# Editing a minibinder, candidate by candidate

The target is a peptidoglycan binding-like domain-containing protein from Streptomycetaceae.

Target sequence: MTAKSFGRAVLAGAVAGTALLGLAGSASASDTAGYIGDGYANNSQAVWCVQHLINDVARNNNRATIDEDSIWGPQTKDQVLWFQAFVHVQPDGIVGPFTGDNILYRGDQKYGGKSGSCFAYVPSDSGLFE

Starting binder sequence: MKEKFFKLFEEYIEDISDFVKYYIENGKELSKDDIKEFAKKIGNFSPEDIEEMEKYIKSMEKELKR

The two are predicted to dock like this:
């Protein structure tokens, strides 16, 4: 029932834009090395993990899947934007620890979760899964 | 705890997001007491669930502040 304030949440989109350039306090890796998105290194295994695990969520939530080709491009960015809106954060297209933890949690637990191979590649806040 | 914990908060994720964004937009510090008060307002959570909500909220706050 609280969808009543989602319009205000949309208007708060400017806040996320400001936080993008900060990058301060990235805890999962050094500075920007662990993040995935435009302007980052975008390790191909990390990109595959983002694609695969978000596709798991998309299948169950009326969202078309994308190719799991390990290539960061506009389709992968759009899928991340969708997923960030789905978990009610600012959709800035950048996978940091919060977005990453939601990806790891909500995707399949073969590749996702603390024990899956994607844990090494997707940014995470270890305290959230402790 | 992982799957069950996130499912518990799924119902309230919009309320949690709005709560965190409100504090950020107004330059307010988000304390543990604020989170406990919020949790009591939106639902009936155990102390253990509130501790997990604090972790979720703090992680979300970090992302929204970047």
């Amino acid at each position: 029932m609280t969808a009543k304030s989602f319009g205000r949440a949309v208007l708060a989109g400017a806040v996320a834009g400001t936080a993008l350039l900060g990058l301060a306090g990235s805890a999962s890796a050094s500075d920007t090395a662990g993040y995935i998105g435009d302007g980052y290194a975008n390790n191909s295994q990390a990109v595959w993990c983002v694609q695969h695990l978000i596709n798991d969520v998309a299948r169950n939530n009326n969202r078309a899947t994308i190719d799991e080709d390990s290539i960061w491009g506009p389709q992968t960015k759009d899928q991340v934007l969708w997923f960030q809106a789905f978990v009610h954060v600012q959709p800035d297209g950048i996978v940091g620890p919060f977005t990453g933890d939601n990806i790891l949690y909500r995707g399949d637990q073969k590749y996702g979760g603390k024990s899956g191979s994607c844990f090494a590649y997707v940014p995470s806040d270890s305290g959230l899964f402790e | 705890m992982k799957e069950k914990f996130f499912k518990l908060f799924e119902e309230y994720i919009e309320d949690i997001s709005d709560f965190v964004k409100y504090y950020i937009e107004n330059g307010k510090e988000l304390s543990k007491d604020d989170i406990k008060e919020f949790a009591k307002k939106i639902g009936n959570f155990s102390p253990e669930d509130i501790e997990e909500m604090e972790k979720y909220i703090k992680s979300m706050e970090k992302e929204l502040k970047r």

All structures and binding outcomes here are computed predictions that have not been tested by experiment.

## Phe6 to Leu and Arg66 to Met

The binder's Phe6, in helix 1, rests against target Tyr105, Leu128 and Phe129. Its terminal Arg66 forms a salt bridge with target Asp92 and hydrogen-bonds to the Ile94 backbone. How do leucine and methionine here affect the thermodynamic favourability of binding?

It is predicted to fall sharply, and no reliable binding arrangement emerges. Losing the aromatic ring, the charge pair or both could be responsible.

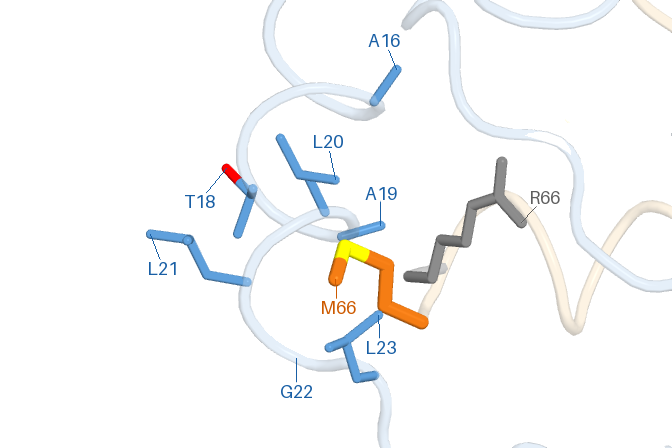
Arg66 to Met, overlaid on the earlier pose, with the old side chain gray, the new one orange, and target residues including Thr18, Leu20 and Leu21 blue. Here and below, any dashes link polar atoms that lie close in one sampled model; the text counts only contacts that most of the models share.

## Lys2 to Tyr and Glu3 to Met

Early in helix 1, Lys2 touches target Phe129, while Glu3 lies against target Tyr105 and makes a backbone hydrogen bond to it. Are tyrosine and methionine likely to make the binder stickier?

No, it is predicted to be less sticky, and its placement becomes uncertain. Adding hydrophobic side chains beside aromatic ones does not guarantee a fit.

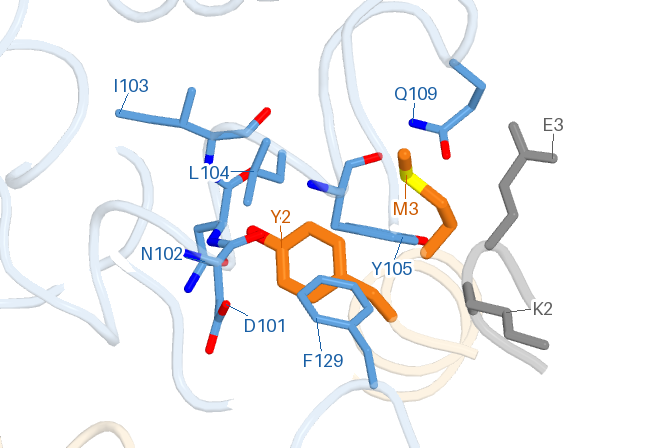
Lys2 to Tyr and Glu3 to Met, overlaid on the earlier pose, with target Tyr105 and Phe129.

## Ile13 to Gln and Asp18 to Met

In helix 1, Ile13 sits against target Val87 and His88, while Asp18 has no regular partner. Is weaker binding expected with glutamine and methionine?

Yes, weaker binding is predicted, with no clearly defined complex. Polar glutamine may suit the nonpolar Val87 poorly, though the edits are not tested separately.

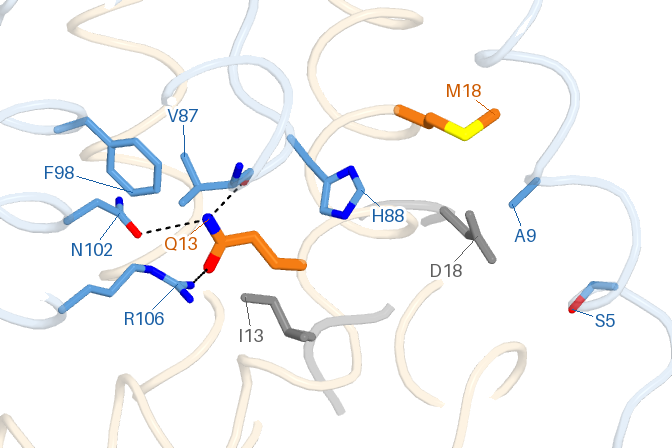
Ile13 to Gln and Asp18 to Met, with target Val87 and His88.

## Asp49 to Glu and Glu52 to Gln

Neither Asp49 nor Glu52, both in helix 3, consistently touches the target. Does changing them to glutamate and glutamine disrupt association?

No, association is predicted to improve, and this candidate becomes the current lead. Neither new residue makes a lasting contact, so contacts do not explain the gain. Removing a negative charge may help.

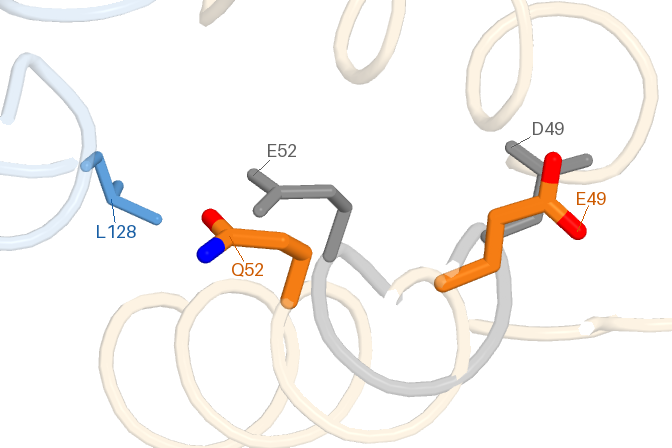
Asp49 to Glu and Glu52 to Gln, with target Leu128.

## Ile13 to Leu and Phe38 to Lys

The binder's Ile13 meets target Val87 and His88, while Phe38, in helix 2, stays out of the interface. Is a candidate with leucine and lysine worth pursuing?

Yes, it is predicted to bind better, and both edits are kept. Leu13 retains the same partners, although binder Lys2 leaves target Phe129 and binder Phe6 leaves target Asp101. Leucine generally favours helices more than isoleucine does, but Lys38 may also contribute.

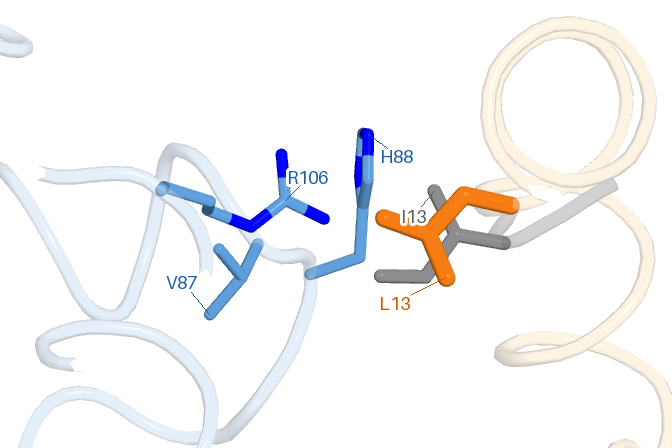
Ile13 to Leu, with target Val87, His88 and Arg106.

## Glu63 to Asp and Arg66 to His

Glu63, in helix 3, touches target Val89 and Phe98, hydrogen-bonds to Thr99 and lies near the similarly charged Asp92. The binder's Arg66 engages target Asp92 and Ile94. How do aspartate and histidine affect the favourability of binding?

It drops steeply in the prediction, leaving no dependable pose. Both replacements may be too short, and mostly neutral histidine is a poor salt-bridge partner.

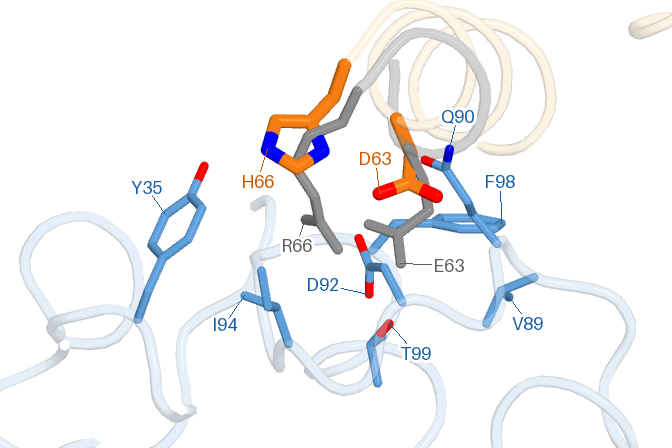
Glu63 to Asp and Arg66 to His, with target Asp92, Ile94, Phe98 and Thr99.

## Met53 to Leu, Lys62 to Arg and Lys65 to Glu

Of these helix 3 residues, only Lys62 engages the target, pairing with its Asp125. Are leucine, arginine and glutamate likely to make the binder stickier?

No, it is expected to be less sticky. Arg62 keeps the salt bridge, the other two stay out of contact, and binder Phe6 gains target Phe129. The contacts leave the decline unexplained.

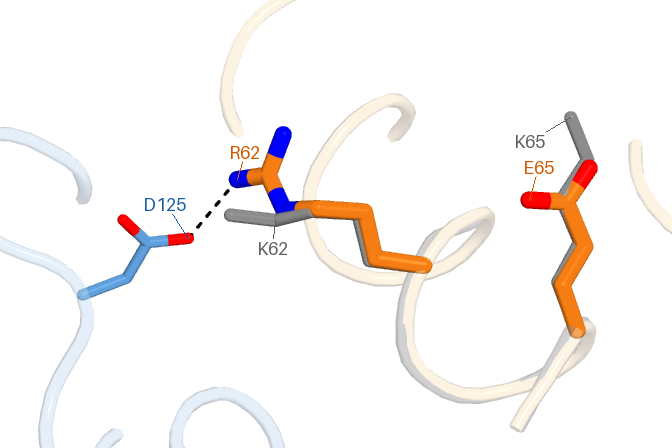
Lys62 to Arg and Lys65 to Glu, with target Asp125.

## Glu14 to Lys and Tyr56 to Asn

Glu14, in helix 1, touches target His88. Tyr56, in helix 3, nestles among target Phe98, Asn102 and Leu128, hydrogen-bonding to Asn102. Would weaker binding be expected with lysine and asparagine?

Yes, much weaker binding is predicted, and the binder cannot be placed reliably. Asparagine is probably too small and polar to replace the ring, though this candidate alone cannot separate the edits.

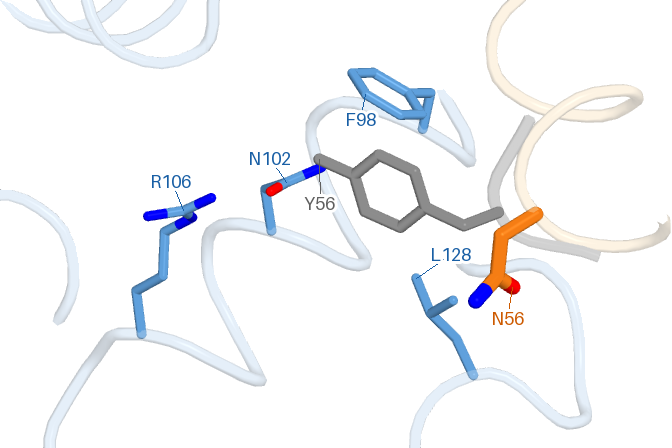
Tyr56 to Asn, overlaid on the earlier pose, with target Phe98, Asn102 and Leu128.

## Phe9 to Leu

Phe9, in helix 1, has no stable partner on the target. Does changing it to leucine disrupt association?

No, predicted association is about the same, and the current lead keeps Phe9. Leucine also stays clear of the target, which fits the neutral result.

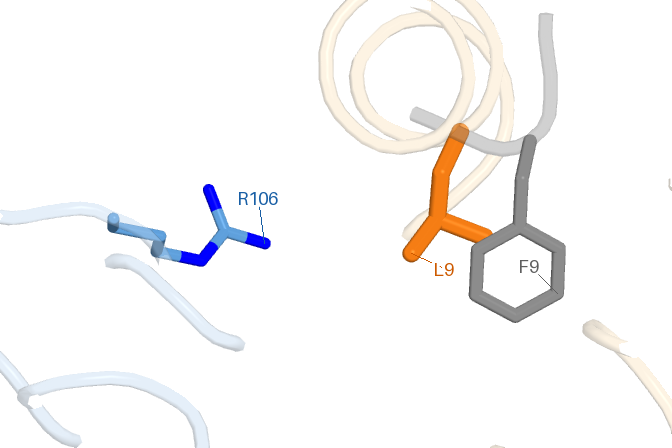
Phe9 to Leu, with target Arg106.

## Gln52 to Ser, Lys55 to Gln and Tyr56 to Met

In the current lead's helix 3, Gln52 hydrogen-bonds to the target's Leu128 backbone, Lys55 touches target Gly127, and Tyr56 meets target Phe98, Asn102 and Leu128. Is a candidate with serine, glutamine and methionine worth pursuing?

No, it is predicted to bind far worse, without a settled orientation. Serine may not reach the backbone, and methionine lacks tyrosine's ring and hydroxyl.

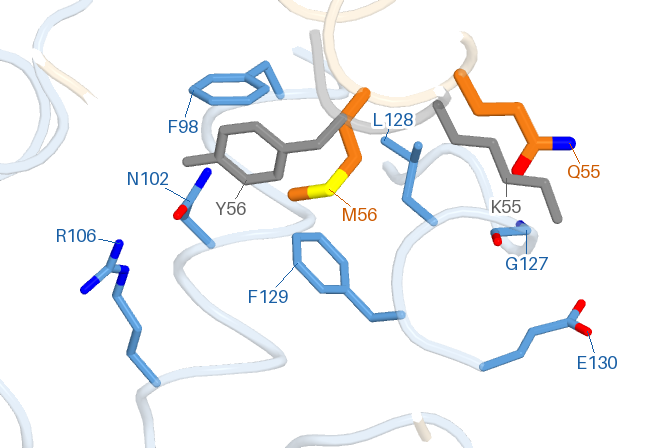
Tyr56 to Met and Lys55 to Gln, with target Phe98, Asn102, Gly127 and Leu128.

## Glu10 to Trp and Lys62 to Tyr

Glu10 in helix 1 and Lys62 in helix 3 form salt bridges with target Arg106 and Asp125, respectively. How do tryptophan and tyrosine affect the favourability of binding?

Computed favourability goes down a long way. Trp10 lies against target Tyr105 and Arg106, while Tyr62 only grazes target Tyr35. Binder Gln52 gains target Glu130, but binder Ser59 loses its hydrogen bond to target Asp125. The new packing apparently cannot replace the charge pairs.

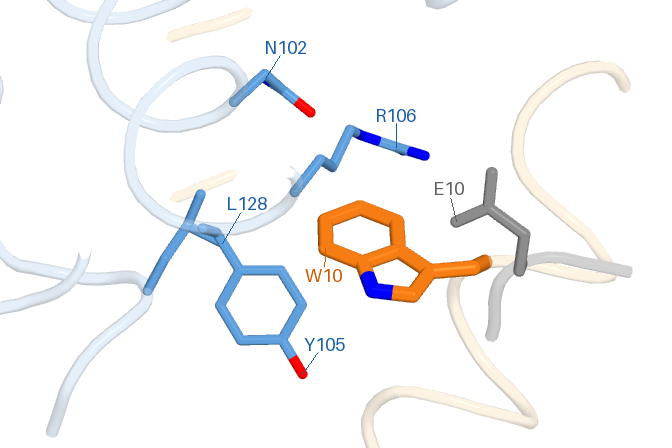
Glu10 to Trp, with target Tyr105 and Arg106.

## Leu13 to Tyr, Glu14 to Ser and Arg66 to Met

The binder's Leu13 and Glu14 together cover target Val87 and His88, and its Arg66 holds target Asp92 and Ile94. Are tyrosine, serine and methionine likely to make it stickier?

No, it is predicted to be far less sticky, with no trustworthy pose. Tyrosine may crowd the site, serine offers less packing surface, and methionine cannot form a salt bridge.

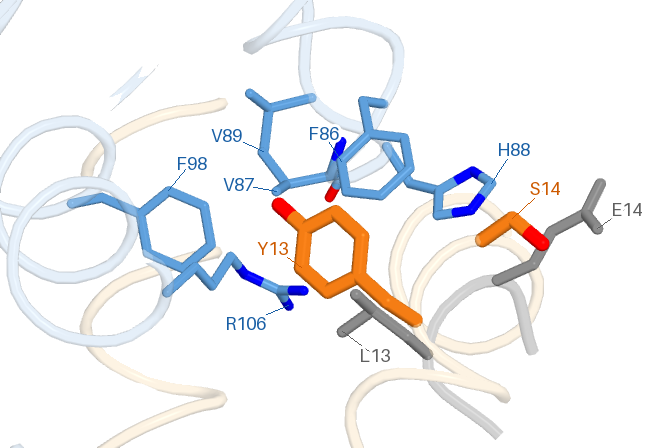
Leu13 to Tyr and Glu14 to Ser, overlaid on the earlier pose, with target Val87 and His88.

## Glu10 to Asp, Glu14 to Lys and Ser31 to Thr

The binder's Glu10 pairs with target Arg106, its Glu14 touches target His88, and its Ser31 sits in a loop outside the interface. Is weaker binding expected with aspartate, lysine and threonine?

No, better binding is predicted, and all three edits enter the current lead. Asp10 and Lys14 keep the old partners, and Thr31 remains unengaged. Binder Phe6 gains target Phe129, while binder Ser59 and Glu63 lose hydrogen bonds to target Asp125 and Thr99. No single edit can be credited, but tolerance of Lys14 suggests that Tyr56 to Asn caused the earlier loss.

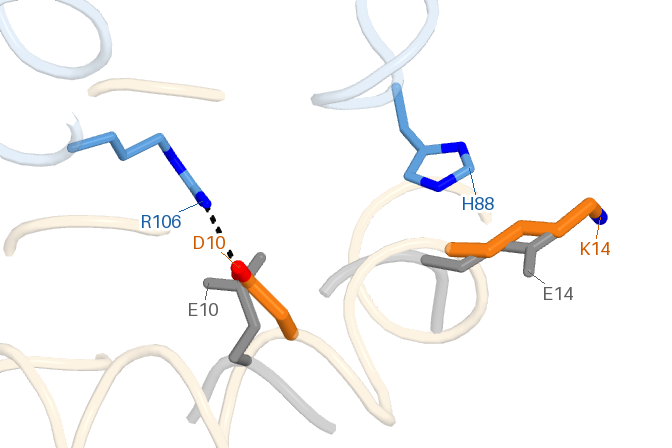
Glu10 to Asp and Glu14 to Lys, with target Arg106 and His88.

## Phe9 to Leu, revisited

The binder's Phe9 still makes no lasting target contact, but its neighbour is now aspartate. Does leucine disrupt association in this setting?

No, modelled association is promoted, and Leu9 is kept. It brushes target Arg106, while target Phe129 gains binder Phe5 and loses binder Tyr56. The same edit was neutral before, so its value appears to depend on the surrounding sequence.

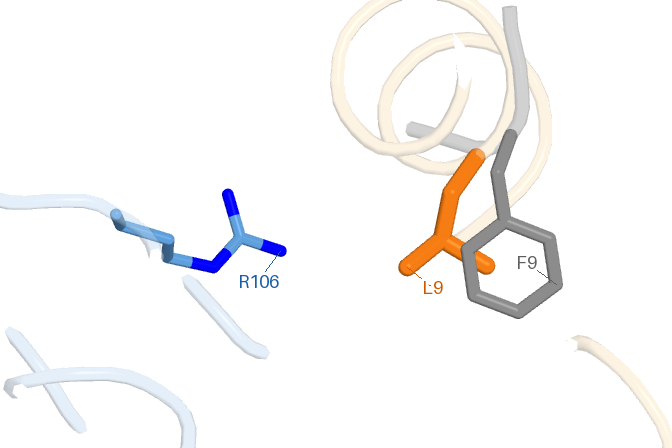
Phe9 to Leu, with target Arg106.

## Arg66 to Ile

The binder's Arg66 still pairs with target Asp92. Is a candidate with isoleucine there worth pursuing?

No, predicted binding is far worse, and no convincing complex forms. This edit stands alone, giving the clearest evidence that the position needs arginine's charge or reach.

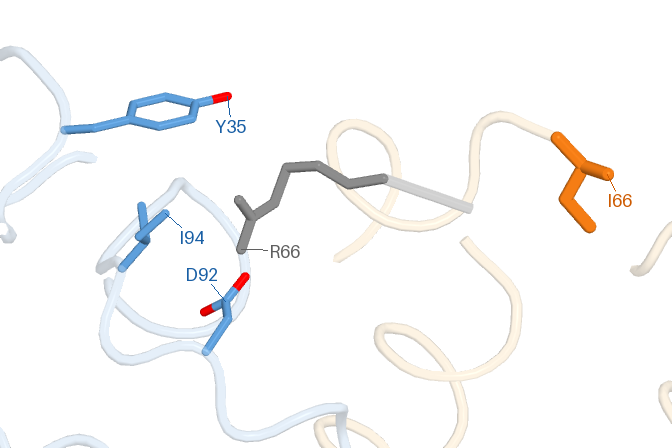
Arg66 to Ile, overlaid on the earlier pose, with target Tyr35, Asp92 and Ile94.

## Lys55 to His and Tyr56 to Trp

The binder's Lys55 skims target Gly127 and Leu128, and its Tyr56 touches target Phe98 and hydrogen-bonds to Asn102. How do histidine and tryptophan affect the favourability of binding?

It is predicted to fall greatly. His55 settles against target Gly127 and Leu128, and Trp56 meets target Phe98 and Leu128 but loses Asn102. Binder Lys62 loses its salt bridge, although binder Glu63 and Arg66 regain hydrogen bonds. A larger ring seems no substitute for tyrosine's polar contact, though histidine may share the blame.

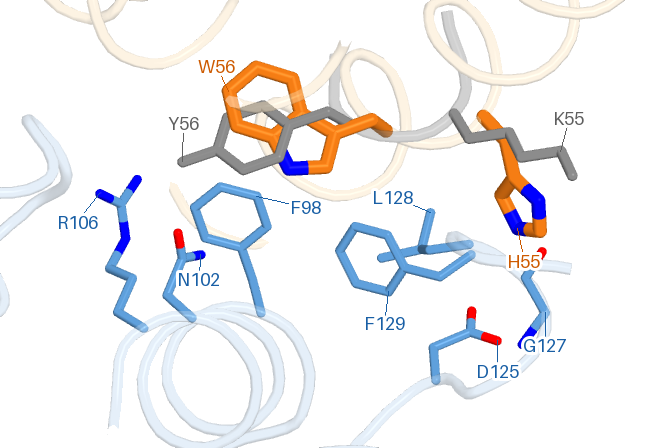
Tyr56 to Trp and Lys55 to His, with target Phe98, Asn102, Gly127 and Leu128.

## Leu13 to Ile, Lys21 to Gln and Gln52 to Lys

In helix 1, Leu13 meets target Val87 and His88, and Lys21 just reaches that histidine. The binder's Gln52 bonds to the target's Leu128 backbone and touches its Phe129. Are isoleucine, glutamine and lysine likely to make the binder stickier?

No, it is expected to be much less sticky. Ile13 keeps its partners, Gln21 has none, and Lys52 only grazes target Tyr105 and Leu128. Binder Phe5 and Phe6 leave target Phe129, and binder Ser59 leaves target Leu128. A looser hold on that target loop is a plausible cause.

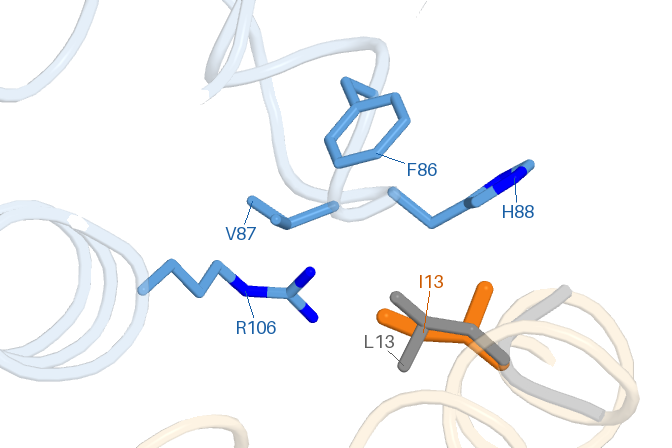
Leu13 to Ile, with target Val87 and His88.

## Phe6 to Leu, Gln52 to Thr and Tyr56 to Val

The binder's Phe6 touches target Tyr105, Arg106 and Phe129, its Gln52 holds target Leu128 and Phe129, and its Tyr56 engages target Phe98 and Asn102. Would weaker binding be expected with leucine, threonine and valine?

Yes, far weaker binding is predicted. The binder shifts and its contacts rearrange: Leu6 keeps only target Tyr105, Thr52 brushes target Ser126 and Gly127, and Val56 meets target Leu128. The smaller side chains probably leave the interface underfilled, despite new hydrogen bonds from binder Ser59 and Glu63.

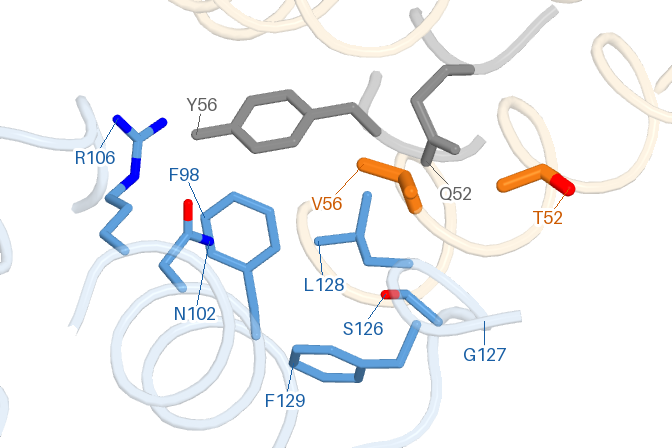
Tyr56 to Val and Gln52 to Thr, with target Phe98, Asn102, Ser126 and Leu128.

## The final design and what the target wants

The best design is the candidate that adds Leu9 beside Asp10: MKEKFFKLLDEYLKDISDFVKYYIENGKELTKDDIKEKAKKIGNFSPEEIEQMEKYIKSMEKELKR

It carries Phe9 to Leu, Glu10 to Asp, Ile13 to Leu, Glu14 to Lys, Ser31 to Thr, Phe38 to Lys, Asp49 to Glu and Glu52 to Gln. It is predicted to bind far better than the start, with a confidently modelled interface.

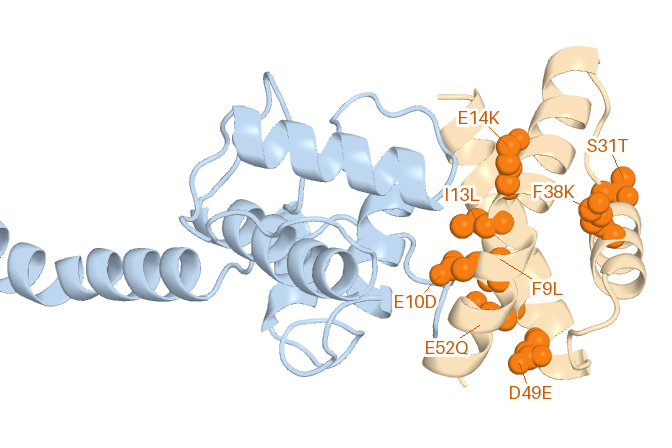
The final complex, with the target pale blue, the binder pale orange and side chains that differ from the start as orange spheres.

Along binder helix 1, the predictions favour phenylalanine at 6 against target Tyr105 and Phe129, an acid at 10 facing target Arg106, and leucine at 13 on target Val87 and His88. Position 14 accepts either charge, and binder Ser17, never edited, bonds to the target's His88 backbone.

Along helix 3 and the tail, they favour glutamine at 52 for the target's Leu128 backbone, tyrosine at 56 for target Phe98 and Asn102, lysine at 62 for target Asp125, and arginine at 66 for target Asp92. Binder Met60, Glu63 and Leu64 together cover target Val89 and Phe98.

The predictions argue against trading salt bridges for hydrophobic bulk or shrinking the aromatic contacts. Every candidate that replaces binder Tyr56 or Arg66 is predicted to bind far worse, though only Arg66 is tested alone.